A phenylalanine in a loop near the N terminus is the most distinctive residue of this site on 1,4-dihydroxy-6-naphthoate synthase from Bacillales. It belongs to a stretch of aromatic side chains bordered by aspartates and glutamates.

Target sequence: MESQYDLFTKIFLDTDQEKTSVVETVSMIAKGSVTGSTILTEQAEIFIFNNGDFFEEKRNQGSDEFLYYRYYLDIEPIEDVDEKVYIAEISKLLAKLWDSGFKAIASCDFEDEFPRKGGYNFEER

The starting design was a three-helix minibinder of 63 residues: MSERIRRRRRERKERARERARELVRSFPPELQERAREIARRWVEMFPPMSRRIIRTFSREVRR

Structure prediction before any mutation:
Amino acid sequence: MESQYDLFTKIFLDTDQEKTSVVETVSMIAKGSVTGSTILTEQAEIFIFNNGDFFEEKRNQGSDEFLYYRYYLDIEPIEDVDEKVYIAEISKLLAKLWDSGFKAIASCDFEDEFPRKGGYNFEER
Amino acid sequence: MSERIRRRRRERKERARERARELVRSFPPELQERAREIARRWVEMFPPMSRRIIRTFSREVRR
């Protein structure tokens, strides 16, 4: 039961797609079961929310643009998940979101273990 | 959403508030009011304040 990190992961996500399309895409990538805007996988429950701070004019500008993305995912590990398996699965999700054309930035205790450390734009501005 | 998850969410938010208060105090006095204003919004979004989030916050406070 011991974990080195709190495994909770937030992914800020931007796209012009509607929330239902985002839910469908995330469920296909994560191979999860959908209930409303929640996706259950073998490692986690993924909750998809509209970002109340969404702002069209700022979502493509600067190092803080992720604050203004249209959506975010809150990812809660299931009880007793293997830490390395969880991190690997979320890493794959993040990479596939980028490959699908979404802007995505991950925030969590272990973000440096993700590809591009969770969001390459912070370092390259 | 299960009760376990609801409890963890509340605990994360409280920890984020504590860390935000500490972070605000680390700025020079002339920036602390601005830092406090920004922090109120950020606590709702970032239950753990990761290194990347803190860097972005600090940049925004100093802008």

Every structure and binding effect described here came from computation rather than experiment. Swaps were always in the binder, and the contact partners named belong to the target.

## Candidate 1: E44R+E60Q

Binder E44 had no lasting contact, and E60 sat near the like-charged target D64. The predicted change in binding was an increase. R44 formed a salt bridge with D53, and Q60 hydrogen-bonded to D64 and Y68. Shedding two negative charges probably suited this acidic surface, though their shares could not be separated. This became the running best.

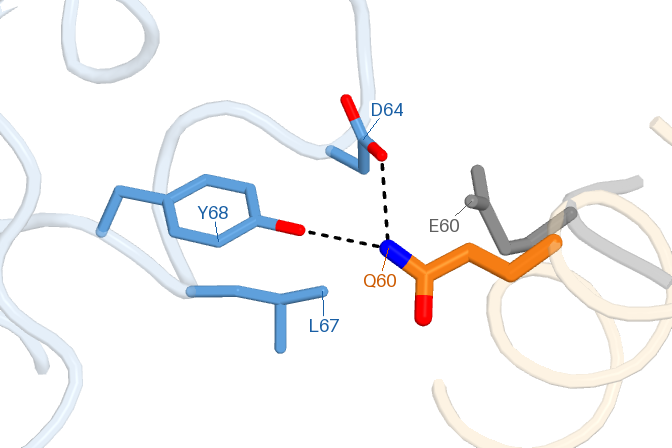
E60Q beside target D64, L67 and Y68, with the old side chain gray, the new one orange and target residues blue. Each close-up shows one of several predicted models, with close polar atoms joined by dashes; some don't hold up in repeat predictions, and the text doesn't count them.

## Candidate 2: R12G+R44K+F46I+R52T

Binder R12 touched target F8 and E76, R44 paired with D53, F46 grazed K10, and R52 held E111 and the K117 backbone. With these swaps, recognition of the target was predicted to deteriorate sharply. No reliable complex emerged, plausibly because two arginines that bridged to glutamates went at once.

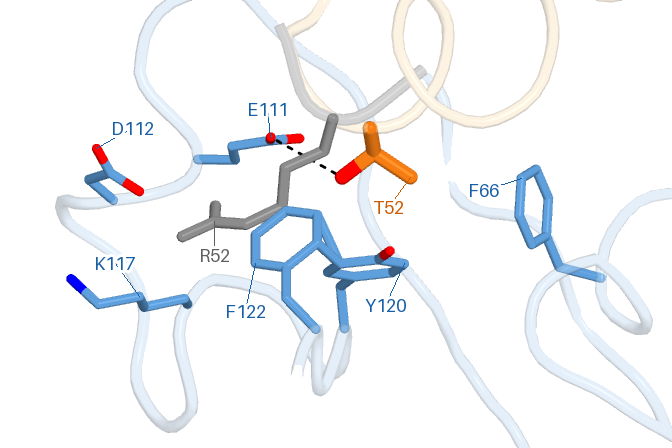
R52T with target E111, D112, K117 and Y120.

## Candidate 3: R15Y+S50L

Binder R15 formed a salt bridge with target D6, and S50 hydrogen-bonded to E111. The swaps yielded a far looser predicted binder. Its placement was uncertain, but tyrosine lacks the charge and leucine the hydroxyl that those contacts used.

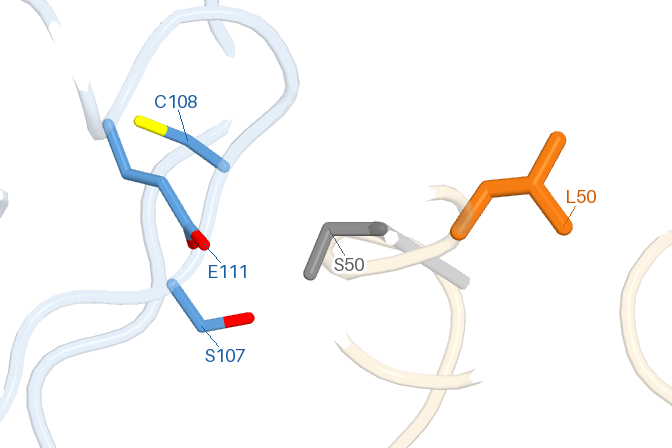
S50L with target S107, C108 and E111.

## Candidate 4: R44K+M45L+R59Y+Q60F

Binder R44 paired with target D53, M45 touched K10 and F12, R59 brushed S63, and Q60 bonded to D64 and Y68. Predicted binding decreased. K44 and Y59 found no stable partner, L45 made only glancing contact, and F60 lay against D64 and L67. Lost polar contacts, including binder R9's bridge to E76, were the likely cost.

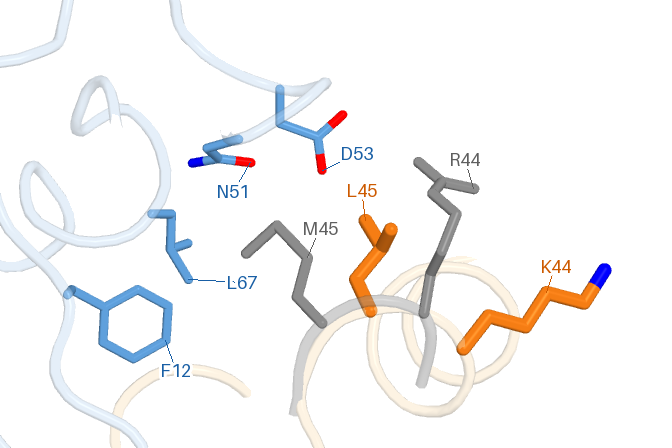
M45L and R44K with target F12, N51, D53 and L67.

## Candidate 5: R41L+I53M

Binder R41 grazed target D53, while I53 rested on F66 and S107. Recognition was predicted to continue about unaltered. L41 stayed marginal, and the longer M53 also reached F12 and Y120. Extra contact brought no evident net gain, and neither swap was kept.

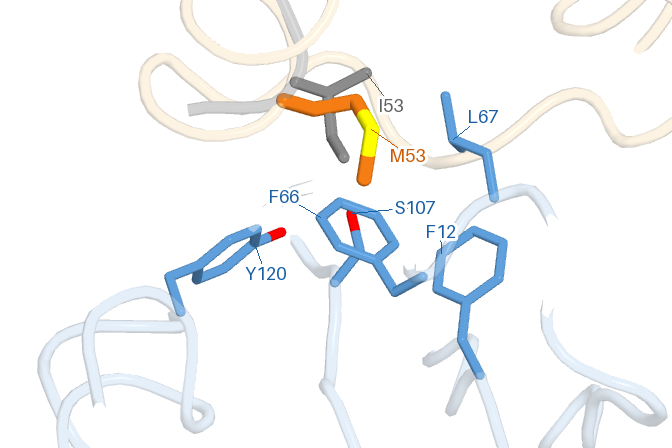
I53M with target F12, F66, S107 and Y120.

## Candidate 6: R9Y+M45W

Binder R9 bridged to target D74 and E76. M45 lay on F12, its backbone bonded to K10. This pair gave a looser binder in the model. Y9 met F8, F47 and F49 and hydrogen-bonded to D74, while W45 touched F12, D53 and L67. The added packing apparently did not repay the salt bridges lost by R9 and, indirectly, R15.

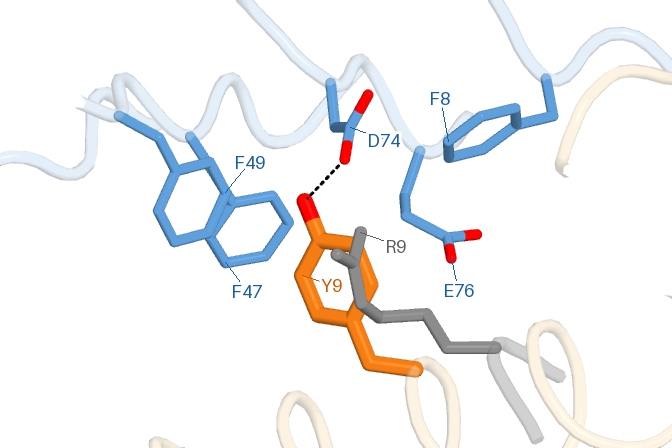
R9Y with target F8, F47, F49, D74 and E76.

## Candidate 7: I5A+R34E+P48A+Q60A

Binder I5 sat against target F47 and E76, R34 had no partner, P48 covered F8 and C108, and Q60 bonded to D64 and Y68. The computed effect on binding was a large decrease. A5 made little contact, A48 kept only C108, and A60 and E34 held nothing. Trimming three interface side chains probably loosened the fit, and the R9–E76 and R44–D53 bridges also disappeared.

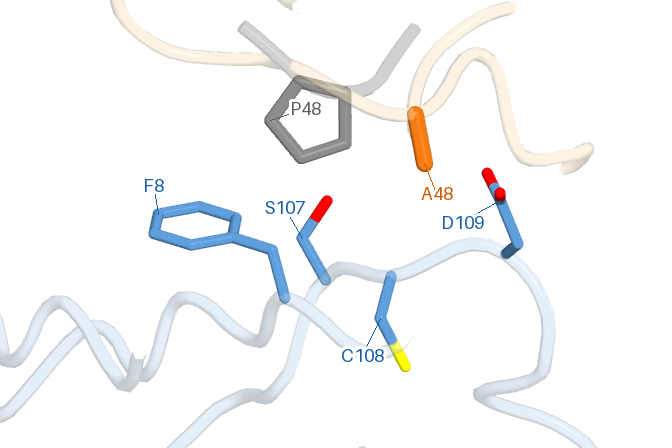
P48A with target F8, S107, C108 and D109.

## Candidate 8: I5G+R9K+R12L+R15H

These first-helix residues together engaged target D6, F8, F47, D74 and E76. With all four replaced, recognition was expected to deteriorate greatly. The binder could not be placed with confidence. Most of that face's charge was gone, and glycine may also have weakened the helix.

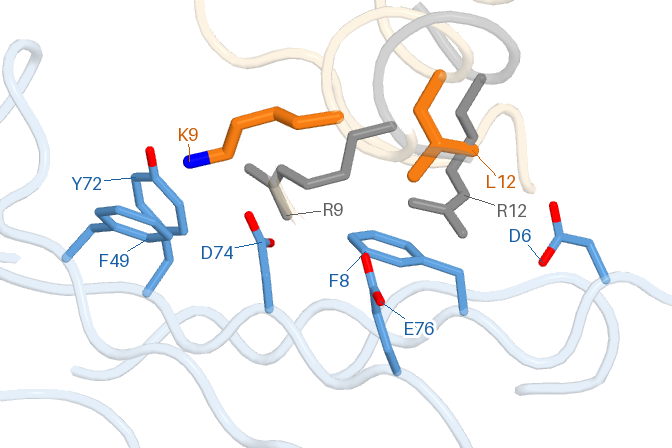
R9K and R12L with target D6, F8, D74 and E76.

## Candidate 9: R15L+S50D+R52P+R63V

Binder R15 and R63 paired with target D6 and D64, S50 bonded to E111, and R52 held E111 and the K117 backbone. The result was a much looser predicted binder. Of the new residues, only P52 even skimmed the target, at E111. Removing three positive charges and adding an acid near E111 likely worked against the site's negative charge.

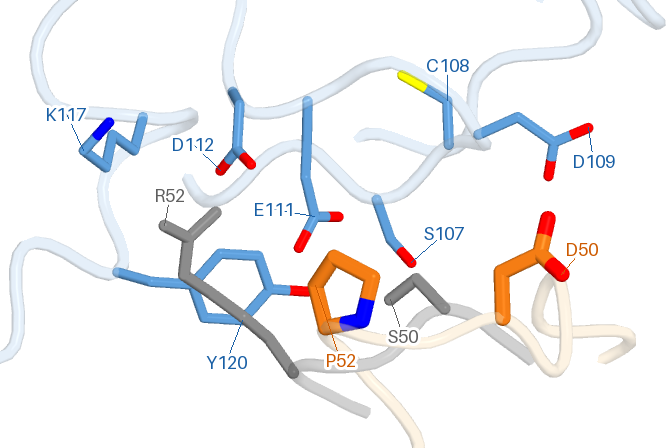
R52P and S50D with target D109, E111, D112 and K117.

## Candidate 10: R9E+M45H

Binder R9 paired with target D74 and E76, and M45 touched K10 and F12. Modelled binding went down. H45 preserved both contacts and added a hydrogen bond to D53, but E9 lost its partners. That made the charge reversal the likelier cause.

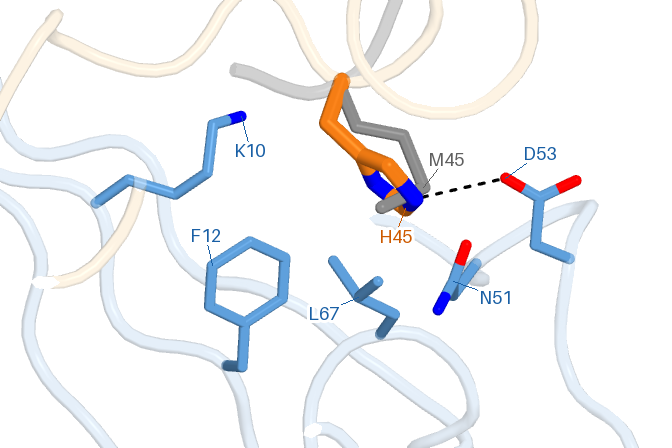
M45H with target K10, F12 and D53.

## Candidate 11: M45L+P47I+R51P+I53M

Binder M45 touched target K10 and F12, P47 grazed K10, R51 had no persistent contact, and I53 lay on F66 and S107. With these swaps, recognition was predicted to improve greatly, and all four entered the running best.

I47 now nestled against K10 and F12. L45 kept the backbone bond to K10, M53 kept F66 and S107, and P51 stayed unengaged. Binder F46 gained F8, R59 bridged to D64, and R41 took over D53 from R44. Isoleucine may have filled out the loop's hydrophobic face while proline steadied the start of the third helix, but no swap was tested alone.

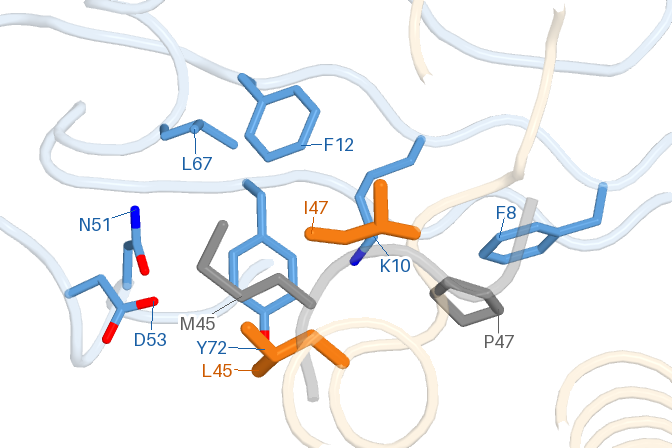
M45L and P47I with target F8, K10, F12 and D53.

## Candidate 12: L45K+Q60A

Binder L45 bonded to target K10 through its backbone, and Q60 touched D64, L67 and Y68. The pair produced a far looser predicted binder. K45 kept its backbone bond and added N51 and a salt bridge to D53. A60 lost all its contacts and R59 its bridge to D64, which suggested that losses around D64 outweighed the new bridge.

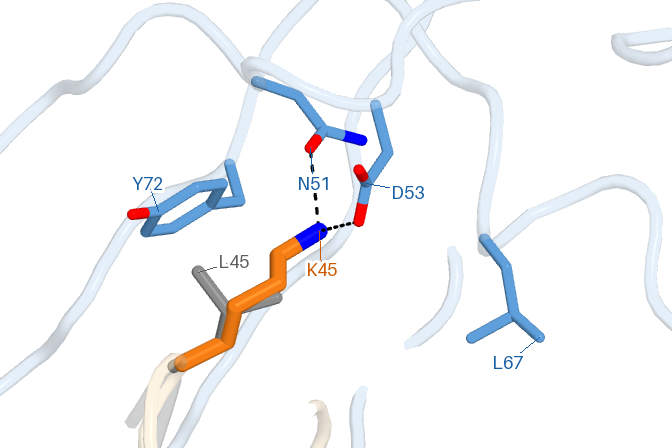
L45K with target N51, D53, L67 and Y72.

## Candidate 13: I47P+S50T+M53A+T56V

Binder I47 lay on target K10 and F12, S50 bonded to E111, M53 covered F66 and S107, and T56 touched D64, F66 and L67. Predicted binding fell steeply. T50 retained the hydrogen bond, but P47 only brushed K10, A53 lost contact and V56 lost L67. Thinner hydrophobic packing was the probable reason.

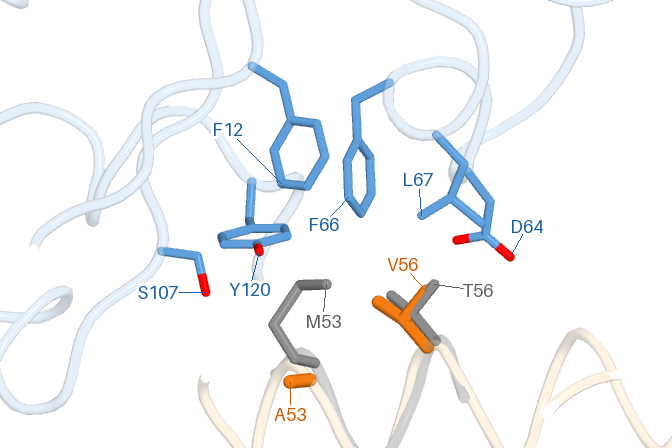
T56V and M53A with target F12, D64, F66, L67 and S107.

## Candidate 14: R4H+F46V+M53V+R59L

Binder R4 paired with target E79, F46 rested on F8, M53 on F66 and S107, and R59 held S63 and D64. Recognition was computed to deteriorate severely. Both salt bridges vanished, V46 hardly reached F8, and V53 met Y120 instead of its old partners. Lost charge and shorter side chains could each have contributed.

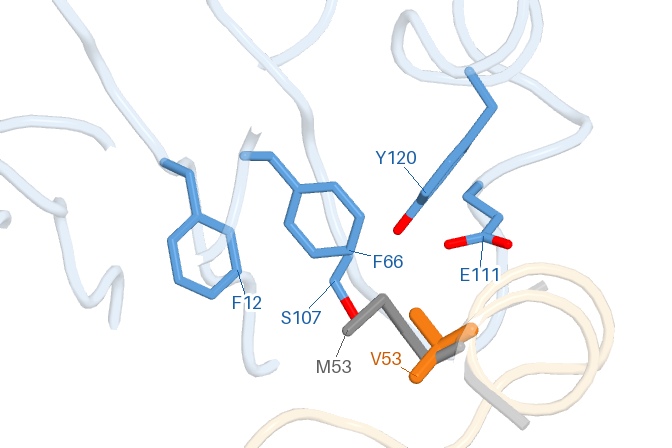
M53V with target F12, F66, S107 and Y120.

## Candidate 15: I47P+S58L

Binder I47 sat against target K10 and F12, while S58 had no lasting contact. These swaps gave a looser predicted binder. The loop shifted, putting P47 on F8, S107 and C108, while binder F46 and P48 lost contacts. Since L58 also stayed unengaged, the result pointed to isoleucine at 47 helping to seat the loop.

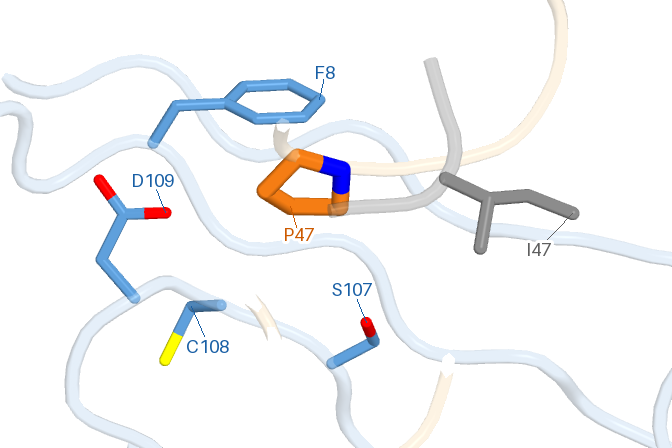
I47P with target F8, S107 and C108, the old binder laid onto the new pose.

## Candidate 16: R41L+F46G

Binder R41 bridged to target D53, and F46 lay against F8. The predicted change in binding was a large drop. L41 still touched D53 and R44 resumed the bridge, but G46 only skimmed F8 and K10. Glycine probably cost both packing and loop rigidity, as binder I47 also left K10 and the R9–E76 and R12–D6 bridges broke.

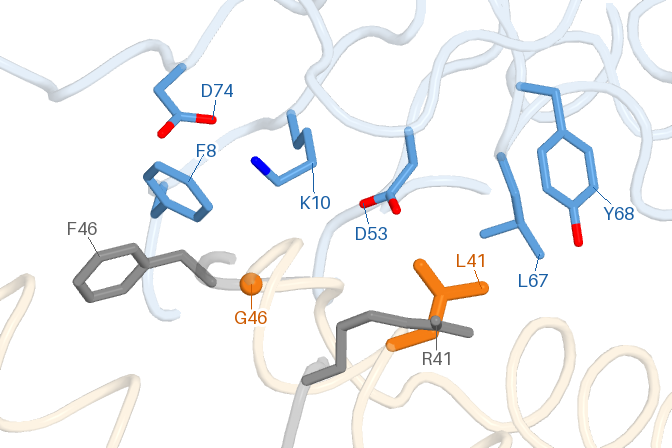
R41L and F46G with target F8, K10, D53 and L67.

## Candidate 17: R41L+W42F

Binder R41 paired with target D53, and W42 rested on L67. With both swapped, recognition was expected to deteriorate markedly. F42 kept L67, L41 touched D53 and R44 again supplied the bridge, though I47 lost K10. These small differences did not explain so large a drop.

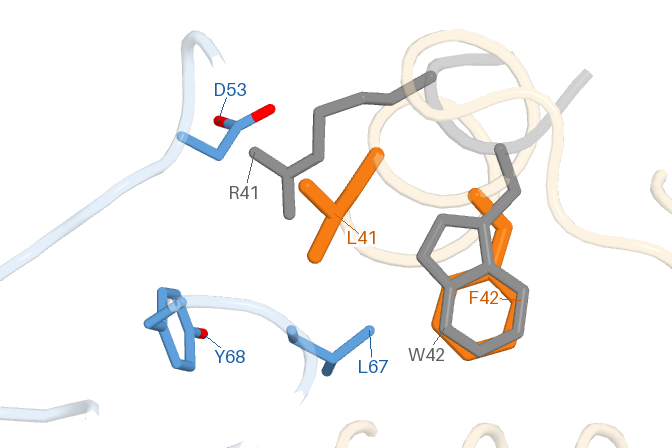
R41L and W42F with target D53, L67 and Y68.

## Candidate 18: R4K+R12Q+R19W+I47L

Binder R4 paired with target E79, R12 held D6, E76 and F8, R19 grazed D109, and I47 covered K10 and F12. The swaps yielded a much looser binder in the model. K4 and L47 preserved their contacts, and W19 made none. Q12 kept F8 but lost both salt bridges, making it the leading suspect.

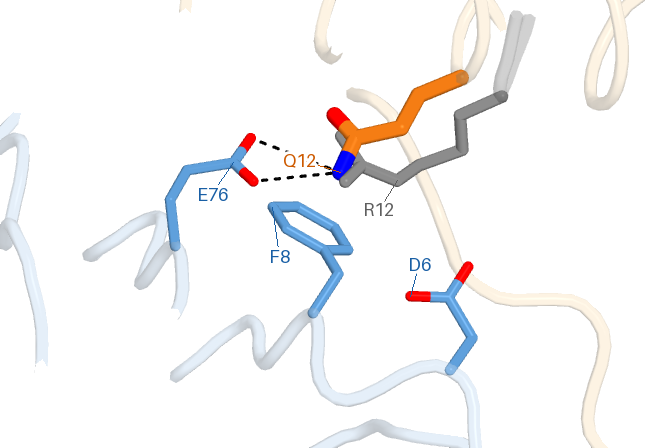
R12Q with target D6, F8 and E76.

## Candidate 19: R59Y+Q60R

Binder R59 held target S63 and D64, and Q60 touched D64, L67 and Y68. Computed binding decreased. Y59 merely leaned on D64, while R60 kept L67 and Y68. Neither now made a polar bond to D64, the likely cost.

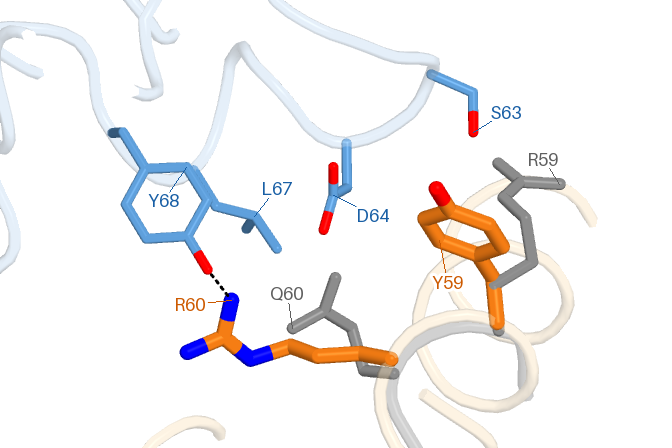
Q60R and R59Y with target S63, D64, L67 and Y68.

## What the predictions favored

The best design was candidate 11, carrying E44R+M45L+P47I+R51P+I53M+E60Q. It had a confidently modelled interface and was predicted to bind far better than the start.

Final sequence: MSERIRRRRRERKERARERARELVRSFPPELQERAREIARRWVRLFIPMSPRMIRTFSRQVRR

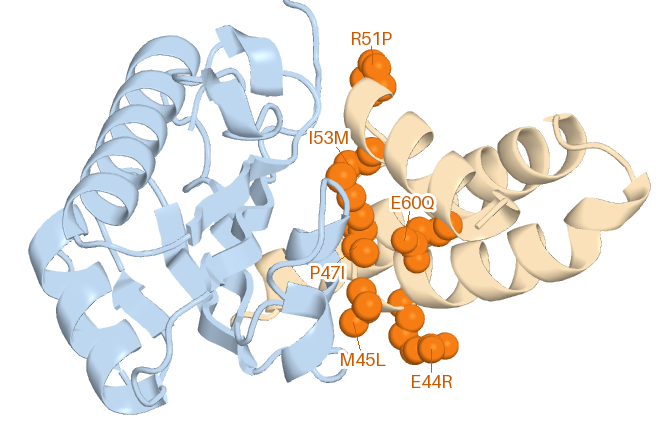
The whole final complex, with the target pale blue, the binder pale orange and side chains that differ from the start as orange spheres.

Swaps always came in groups, so preferences at single positions remained inferences. In the hydrophobic middle, the predictions favored substantial nonpolar side chains: binder F46 and P48 on target F8, I47 on K10 and F12, M53 on F66, and W42 with T56 on L67. At one end, binder I5 covered target F47.

Around that middle they favored positive charge, especially binder R9, R12 and R15 facing target D6, D74 and E76. Binder R4 served target E79, R41 or R44 served D53, R59 served D64, and R52 lay against E111 and Y120. Neutral hydrogen bonders suited two spots: binder S50 at target E111, and Q60 at D64 and Y68.

The predictions argued against placing acids opposite the target's acids, shrinking the central side chains, and trading salt bridges for aromatic bulk, even when that bulk touched more of the target.